Scientist: The target is a bacterial transposase IS200-like domain-containing protein.

Target sequence: MARPLRIEYEGAWYHVMNRGAGRRVTFPDGDAYQRFLDTLAETVDRFRIEVHAYCLMPNHYHLLLRTPFANLGRAMRHLDGVYTQRYNRVAGTDGPLFRGRYKAILVESDAYLLTVSRYIHRNPIDCLTPLTAELEGWRWSSYPEYIGARPSAPWIRGEGVKS

Starting minibinder: MKKLIKMFKKQAKAFAETGDEEALEDALAYKLSIMGKKGFEVNPRLIDILLQMDEISEETLKKKLEKMLKELGLTEEDLDEEEQ

Backbone model:
Amino acid sequence: MARPLRIEYEGAWYHVMNRGAGRRVTFPDGDAYQRFLDTLAETVDRFRIEVHAYCLMPNHYHLLLRTPFANLGRAMRHLDGVYTQRYNRVAGTDGPLFRGRYKAILVESDAYLLTVSRYIHRNPIDCLTPLTAELEGWRWSSYPEYIGARPSAPWIRGEGVKS
Amino acid sequence: MKKLIKMFKKQAKAFAETGDEEALEDALAYKLSIMGKKGFEVNPRLIDILLQMDEISEETLKKKLEKMLKELGLTEEDLDEEEQ
Repeated sequence: MARPLRIEYEGAWYHVMNRGAGRRVTFPDGDAYQRFLDTLAETVDRFRIEVHAYCLMPNHYHLLLRTPFANLGRAMRHLDGVYTQRYNRVAGTDGPLFRGRYKAILVESDAYLLTVSRYIHRNPIDCLTPLTAELEGWRWSSYPEYIGARPSAPWIRGEGVKS
Repeated sequence: MKKLIKMFKKQAKAFAETGDEEALEDALAYKLSIMGKKGFEVNPRLIDILLQMDEISEETLKKKLEKMLKELGLTEEDLDEEEQ
């Protein structure tokens, strides 16, 4: 069933998220987290989206994206689709990994960008069962790069949010 | 702003008519965009609700739609208008 197209325009900002279907664990181990990040890097290269923040949680992910080429839908189809294919190949499974289409909030104010960035980075400690004692201890978010505790990946863009 | 409200109404109507939970997810996302653009502080807990809608009963989802409409100053009649 075809879903209605979302609002897309050049330079749009989005808070994007998706969750594992039927209690599937989206990231069962460190290799899975890294596999998603590798797929994300490939998606950045192919579609020229900008990743300004991210957090990978065991059962879902959050991204703060900017789309210079108004191509959110194409980029996200690639990211979720390719990661699902790679996930299933390793797990020996088939079928959808994610519950439906990605969720996307169009972000059109600087104050809201800052709120979303903070929310994304704090996810590991603000959930019901904290995953880490300190934010920089969660390897699978952009927070360690944001504060300078880890070298920035070449595909991450932090400057837009800090401006 | 008119485009965000139009898309919210489209998705809210789709949920109201068919029970399509993904349409309600999109409606909530548009509501959050609208509130943020208007300069209201956006409650991060509403973002958490967006992730968990599939765990919420249809009865509760209908109440959430009613609340979204009220917060935007809309009524269910507003979902059926805008034949332009």

Colleague: All structures and binding outcomes here are computed predictions, not measurements.

Scientist: Take leucine in place of Lys10 and tyrosine in place of Ala14, in the binder's first helix. Lys10 rests against the target's Pro4, and Ala14 has no steady contact. How does this variant bind compared with the starting design?

Colleague: It is predicted to bind more tightly, and becomes the reference for further swaps. Leu10 keeps the Pro4 contact, while Tyr14 lies along the target's Met1 through Pro4 and hydrogen-bonds to the Met1 backbone. The ring plausibly covers surface that alanine cannot reach, though either swap could contribute.

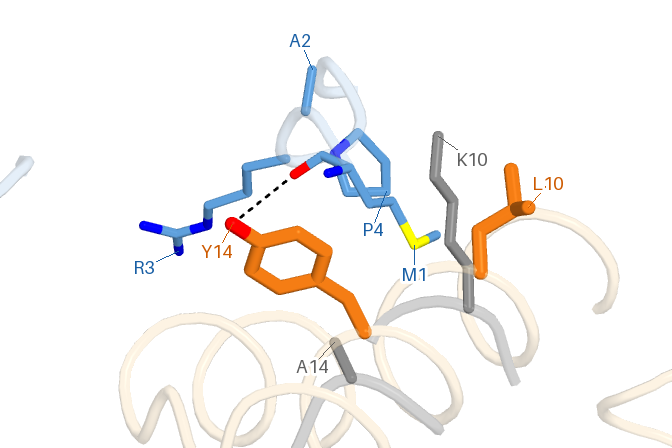
Tyrosine in place of Ala14 and leucine in place of Lys10 beside the target's Met1 to Pro4, with old side chains gray, new ones orange and target residues blue. In every panel, a dashed line is a polar contact in that particular model; a bond that most other predictions lack is treated as absent in the text.

Scientist: Do valine in place of Leu51 and serine in place of Glu55 improve complementarity? Leu51, in the third helix, touches the target's Met17, Asn18 and His60. Glu55, in the following loop, forms a salt bridge with its Arg23.

Colleague: No, predicted binding worsens, so the reference stays. Val51 contacts the target's Arg19 and Arg99 instead, Ser55 finds no steady partner, and the binder's Leu50 leaves the target's Met17 and Ile105. Shorter nonpolar reach, the lost charge pair, or both may be responsible.

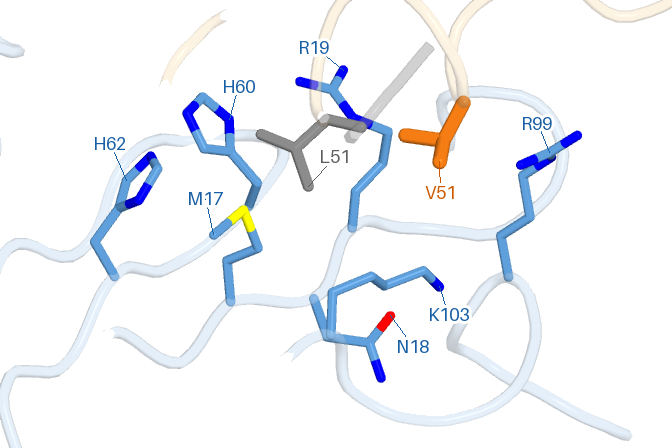
Valine in place of Leu51, with the target's Met17, Asn18, Arg19, His60 and Arg99.

Scientist: Tyr30, in the second helix, lies against the target's Ile7 and hydrogen-bonds to its backbone. Does arginine in place of Tyr30 hurt binding?

Colleague: Yes, the prediction is far worse, and the swap is dropped. No reliable bound arrangement emerges, so there are no new contacts to interpret. The ring probably suits nonpolar Ile7 better than a flexible, positive side chain does, especially on an arginine-rich stretch of target.

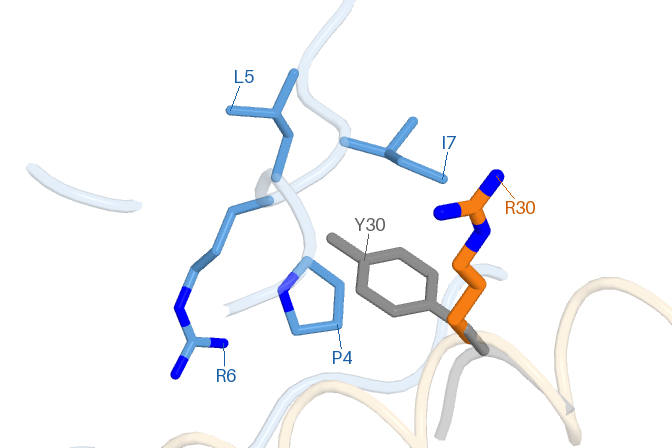
Arginine in place of Tyr30, with the target's Pro4, Leu5, Arg6 and Ile7.

Scientist: Help me understand how alanine in place of Ser33 affects recognition. This second-helix serine touches the target's Leu106 and hydrogen-bonds to its backbone.

Colleague: Predicted recognition looks essentially the same, and the reference keeps serine. Ala33 still touches Leu106 without the hydrogen bond. That suggests the bond adds little overall, perhaps because it only replaces one the hydroxyl would make with water.

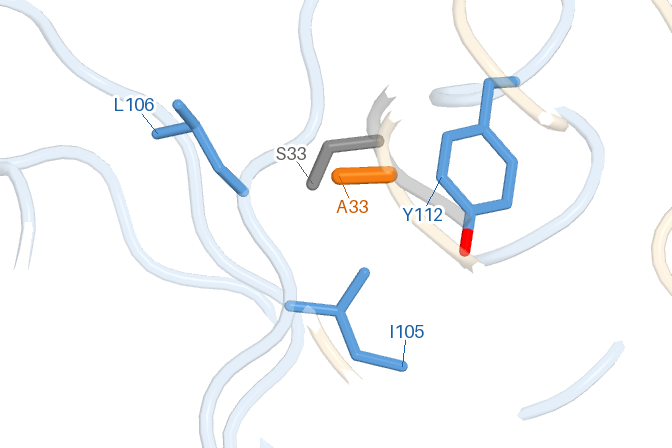
Alanine in place of Ser33, with the target's Ile105, Leu106 and Tyr112.

Scientist: How does a variant with phenylalanine in place of both Ala29 and Leu51 compare? Ala29, in the second helix, meets the target's Ile105, and Leu51 meets its Met17, Asn18 and His60.

Colleague: It is expected to bind much more weakly, so neither swap stays. Phe29 spreads across the target's Lys103, Ala104 and Ile105, while Phe51 touches Arg19 and His60. The binder's Ile47 loses the target's His15, and Leu50 loses Ile105. The rings may push their neighbors off the target's strands, but I cannot single out either.

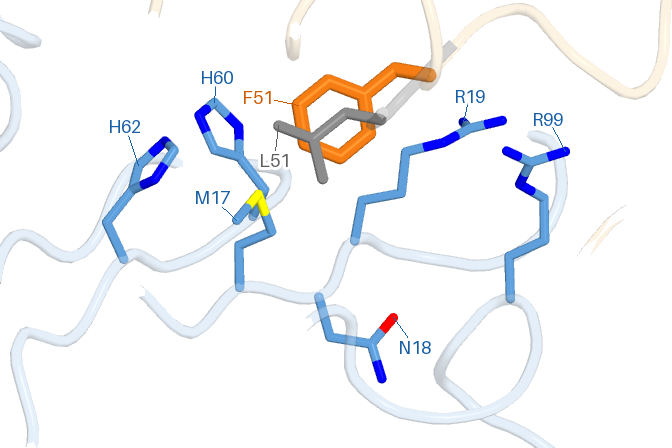
Phenylalanine in place of Leu51, with the target's Met17, Asn18, Arg19, His60 and His62.

Scientist: Do threonine in place of Glu22 and phenylalanine in place of Leu50 improve the fit? Glu22, in the second helix, pairs with the target's Arg3. Leu50, in the third, sits on its Met17, Lys103 and Ile105.

Colleague: No, modelled binding worsens, and the reference stands. Thr22 hydrogen-bonds to Arg3 but cannot form a salt bridge. Phe50 retains Met17 and Ile105 but loses Lys103. The cost could lie in the missing charge or in a flat ring fitting less well than leucine.

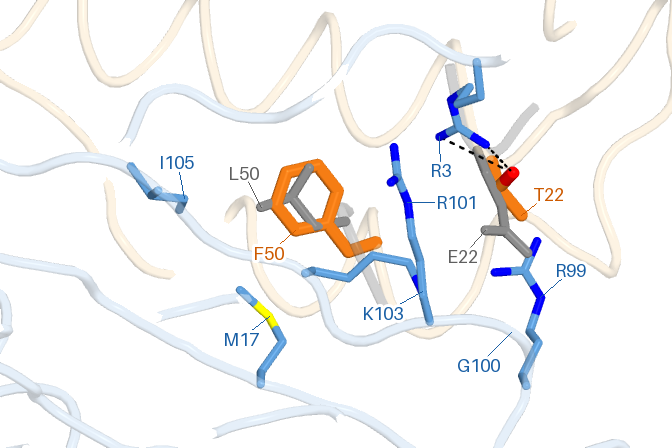
Phenylalanine in place of Leu50 and threonine in place of Glu22, with the target's Arg3, Met17, Lys103 and Ile105.

Scientist: Do glutamate in place of Asp26 and histidine in place of Ser33 hurt binding? Asp26, in the second helix, forms salt bridges with the target's Arg3 and Arg6, and Ser33 bonds to its Leu106 backbone.

Colleague: Yes, predicted binding falls sharply, and both are discarded. Glu26 pairs with Arg6 and Arg101, while His33 touches Leu106 and hydrogen-bonds to Glu108. However, the binder's Lys3 and Met7 lose the target's Ile7, and Ala29 loses Ile105. Since alanine is tolerated at 33, added bulk there or at 26 may be displacing the binder.

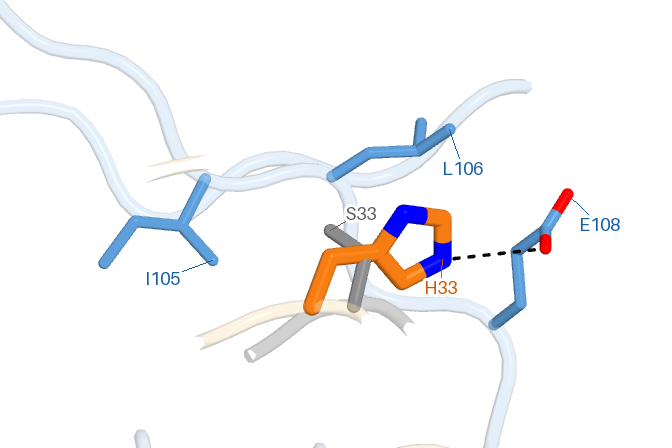
Histidine in place of Ser33, with the target's Ile105, Leu106 and Glu108.

Scientist: What happens to recognition with methionine in place of both Glu17 and Pro44? Glu17, in the first helix, grazes the target's Met1. Pro44, early in the third, leans on its Tyr119.

Colleague: Recognition suffers badly in the prediction, so the reference is unchanged. The methionines touch those same partners, but the binder's Gln11 and Tyr14 lose hydrogen bonds to the backbone of the target's Pro4 and Met1. Proline's rigidity may help position the third helix, although the contacts do not settle the cause.

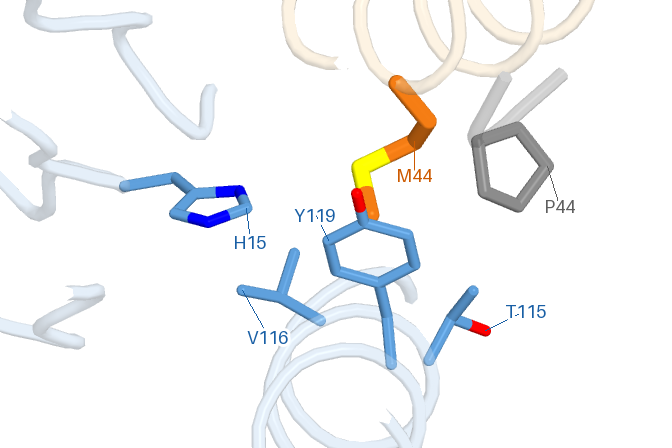
Methionine in place of Pro44, with the target's His15, Thr115, Val116 and Tyr119.

Scientist: Consider phenylalanine in place of Leu4, leucine in place of Asp20 and valine in place of Ala29. First-helix Leu4 brushes the target's Ile7, Leu106 and Glu108, loop residue Asp20 just reaches its Arg3, and Ala29 touches its Ile105. How does this variant bind?

Colleague: Far more weakly, by prediction, and none of the swaps is kept. The model cannot place this binder with confidence, so contacts offer no explanation. Crowding, a lost negative charge and valine's poor helix-forming tendency are all possibilities.

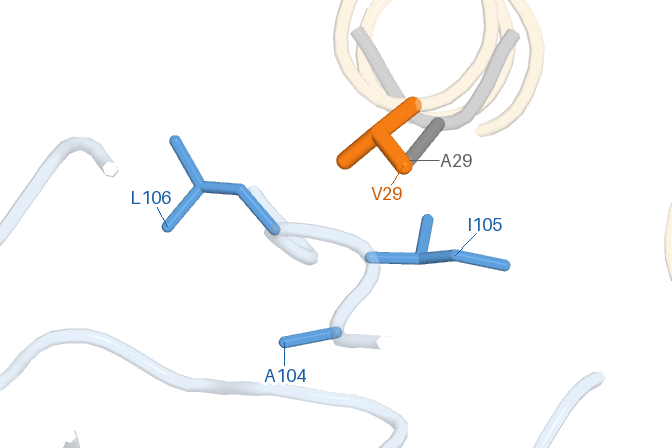
Valine in place of Ala29, with the target's Ala104, Ile105 and Leu106.

Scientist: Do isoleucine in place of Val42 and aspartate in place of Gln52 improve complementarity? Val42, in a loop, contacts the target's Tyr112. Gln52, in the third helix, only skims its Arg19.

Colleague: Yes, predicted binding improves, making this the reference. Ile42 reaches Thr115 and Val116 as well as Tyr112 on the target's helix, and Asp52 forms a salt bridge with Arg19. A little more nonpolar surface and a complementary charge are both plausible gains, though their shares are unknown.

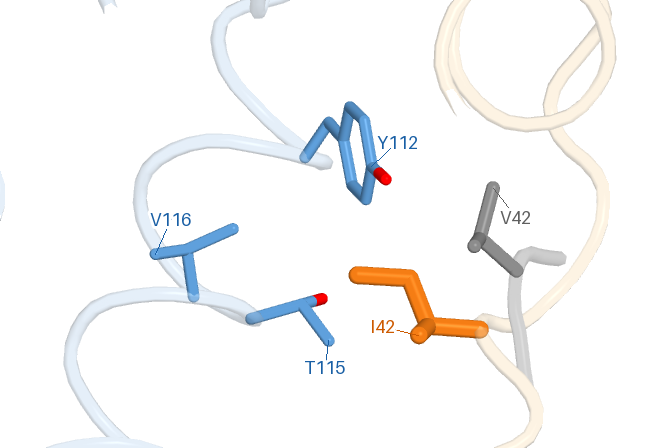
Isoleucine in place of Val42, with the target's Tyr112, Thr115 and Val116.

Scientist: Does asparagine in place of Gln11 hurt binding? That first-helix glutamine touches the target's Pro4 and hydrogen-bonds to its backbone.

Colleague: No, it is predicted to help, and joins the reference. Asn11 keeps touching Pro4 but gives up the hydrogen bond, while the binder's Asp26 now nestles against the target's Arg6. Other polar contacts disappear too, so the gain is not clearly explained. The shorter amide may simply fit better.

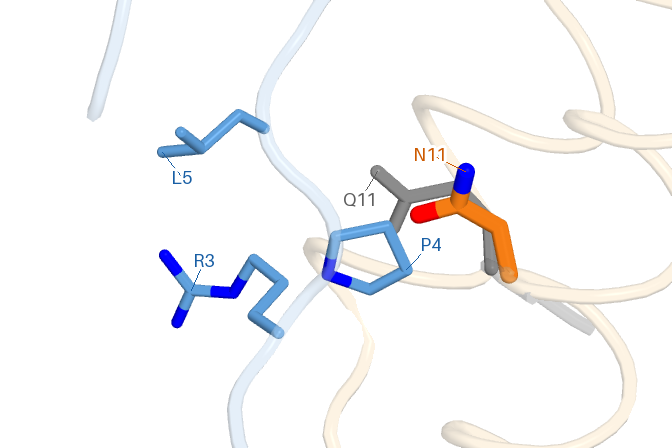
Asparagine in place of Gln11, with the target's Arg3, Pro4 and Leu5.

Scientist: How is recognition affected by glutamine in place of both Lys13 and Asp54? Lys13, in the first helix, hardly reaches the target's Met1. Asp54, in a loop, forms a salt bridge with its Arg99.

Colleague: Modelled recognition suffers greatly, and both swaps are set aside. Gln13 has no steady contact. Gln54 stays against Arg99, with a backbone hydrogen bond but no salt bridge, and the binder's Asp52 loses a pairing with the target's Arg23. Removing an acid among these arginines is the likelier cause, though it is not isolated.

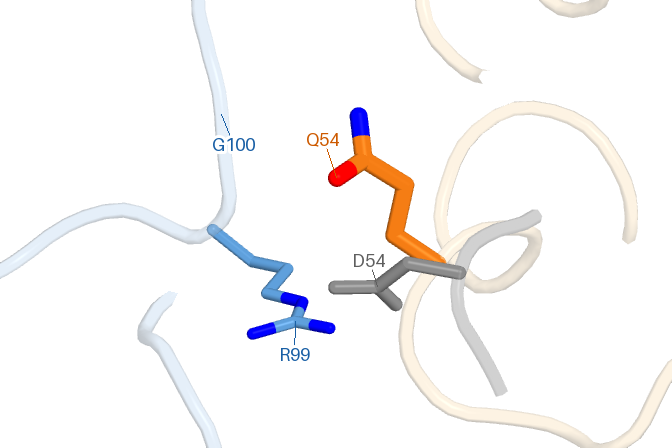
Glutamine in place of Asp54, with the target's Arg99 and Gly100.

Scientist: How does the variant with leucine in place of Gly36 and arginine in place of Leu50 compare? Gly36, in the second helix, lightly touches the target's Ser109 and Tyr112. Leu50 covers its Met17, Lys103 and Ile105.

Colleague: It is predicted to bind much more weakly, so the reference holds. Leu36 meets Tyr112, but the binder's Ile42 loses Tyr112 and Thr115, and Arg50 has no lasting contact. A positive charge probably suits that largely nonpolar patch beside Lys103 poorly, and Leu36 may also crowd out Ile42.

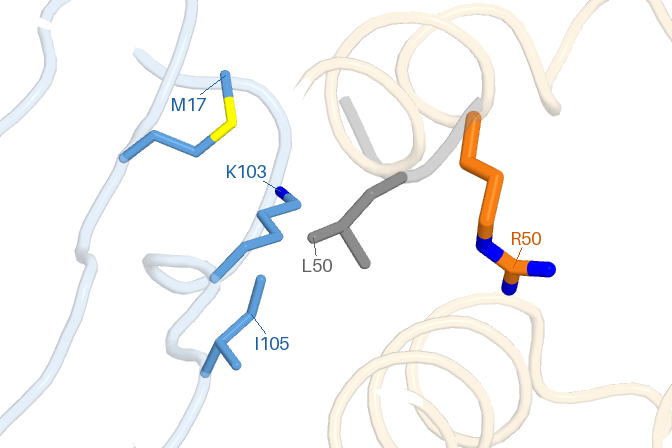
Arginine in place of Leu50, with the target's Met17, Lys103 and Ile105.

Scientist: Do histidine in place of Met7, asparagine in place of Lys37 and leucine in place of Lys64 improve the fit? Met7 touches the target's Ile7, second-helix Lys37 forms a salt bridge with its Glu108, and fourth-helix Lys64 has no steady contact.

Colleague: Yes, computed binding improves, and all three enter the reference. His7 stays on Ile7, and Leu64 remains off the interface. Asn37 trades the salt bridge for a hydrogen bond to the Glu108 backbone, and touches both Glu108 and Tyr112. That may seat the helix better, but shedding positive charge or stabilizing the binder's fold could also matter.

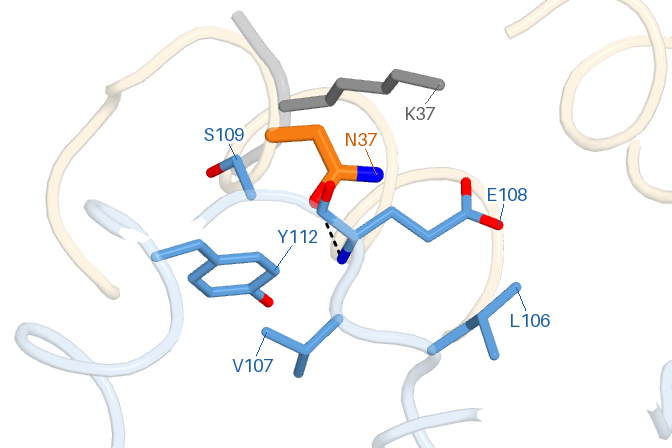
Asparagine in place of Lys37, with the target's Glu108, Ser109 and Tyr112.

Scientist: Do lysine in place of Tyr14 and phenylalanine in place of Leu51 hurt binding? Tyr14 covers the target's Met1 through Pro4. Leu51 now touches its Met17, Asn18 and Arg19, with a backbone hydrogen bond to Arg99.

Colleague: Yes, they are predicted to hurt, and are not kept. Lys14 touches Met1 and bonds to the Ala2 backbone, but leaves Arg3 and Pro4. Phe51 adds His60 and His62, while the binder's Ile47 loses the target's Tyr119. Losing the tyrosine's coverage may outweigh the added contacts, or phenylalanine may itself fit poorly.

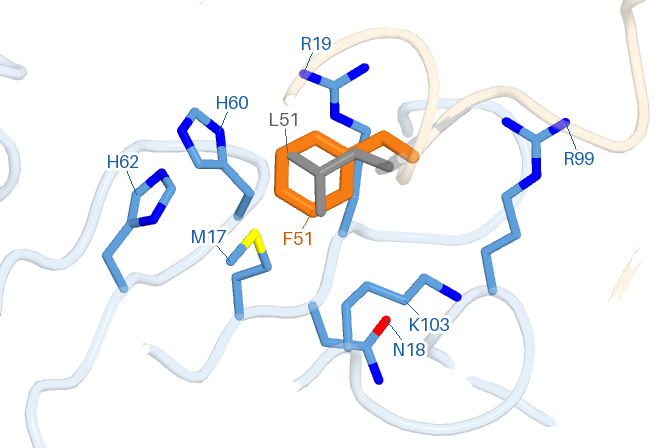
Phenylalanine in place of Leu51, with the target's Met17, Arg19, His60 and His62.

Scientist: Which design is best overall?

Colleague: The current reference, with His7, Leu10, Asn11, Tyr14, Asn37, Ile42, Asp52 and Leu64. It is predicted to bind far better than the start, with a confidently modelled interface.

Final sequence: MKKLIKHFKLNAKYFAETGDEEALEDALAYKLSIMGNKGFEINPRLIDILLDMDEISEETLKKLLEKMLKELGLTEEDLDEEEQ

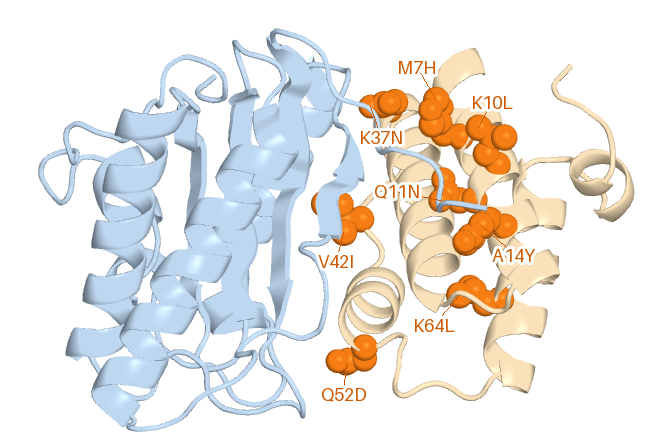
The final complex, with the target pale blue, the binder pale orange and side chains that differ from the start as orange spheres.

Scientist: What does this target want from a binder?

Colleague: The predictions favor tyrosines at binder positions 14 and 30, covering the target's Met1 through Pro4 and its Ile7. They favor medium-sized nonpolar residues elsewhere: leucines at 50 and 51 over the target's strands around Met17, and isoleucine at 42 against its helix. Acids at 22, 26, 52 and 54 complement the target's Arg3, Arg6, Arg19, Arg99 and Arg101. Asparagine suits 11 and appears to suit 37, while serine or alanine serves at 33.

They argue against arginine at 30 and, less certainly because those swaps come in combinations, against positive charge at 14 or 50, removing the interface acids, replacing Pro44, and extra bulk at 29, 33, 36, 50 or 51. A larger side chain can add contacts of its own while its neighbors lose theirs, so the fit has to be judged across the whole interface.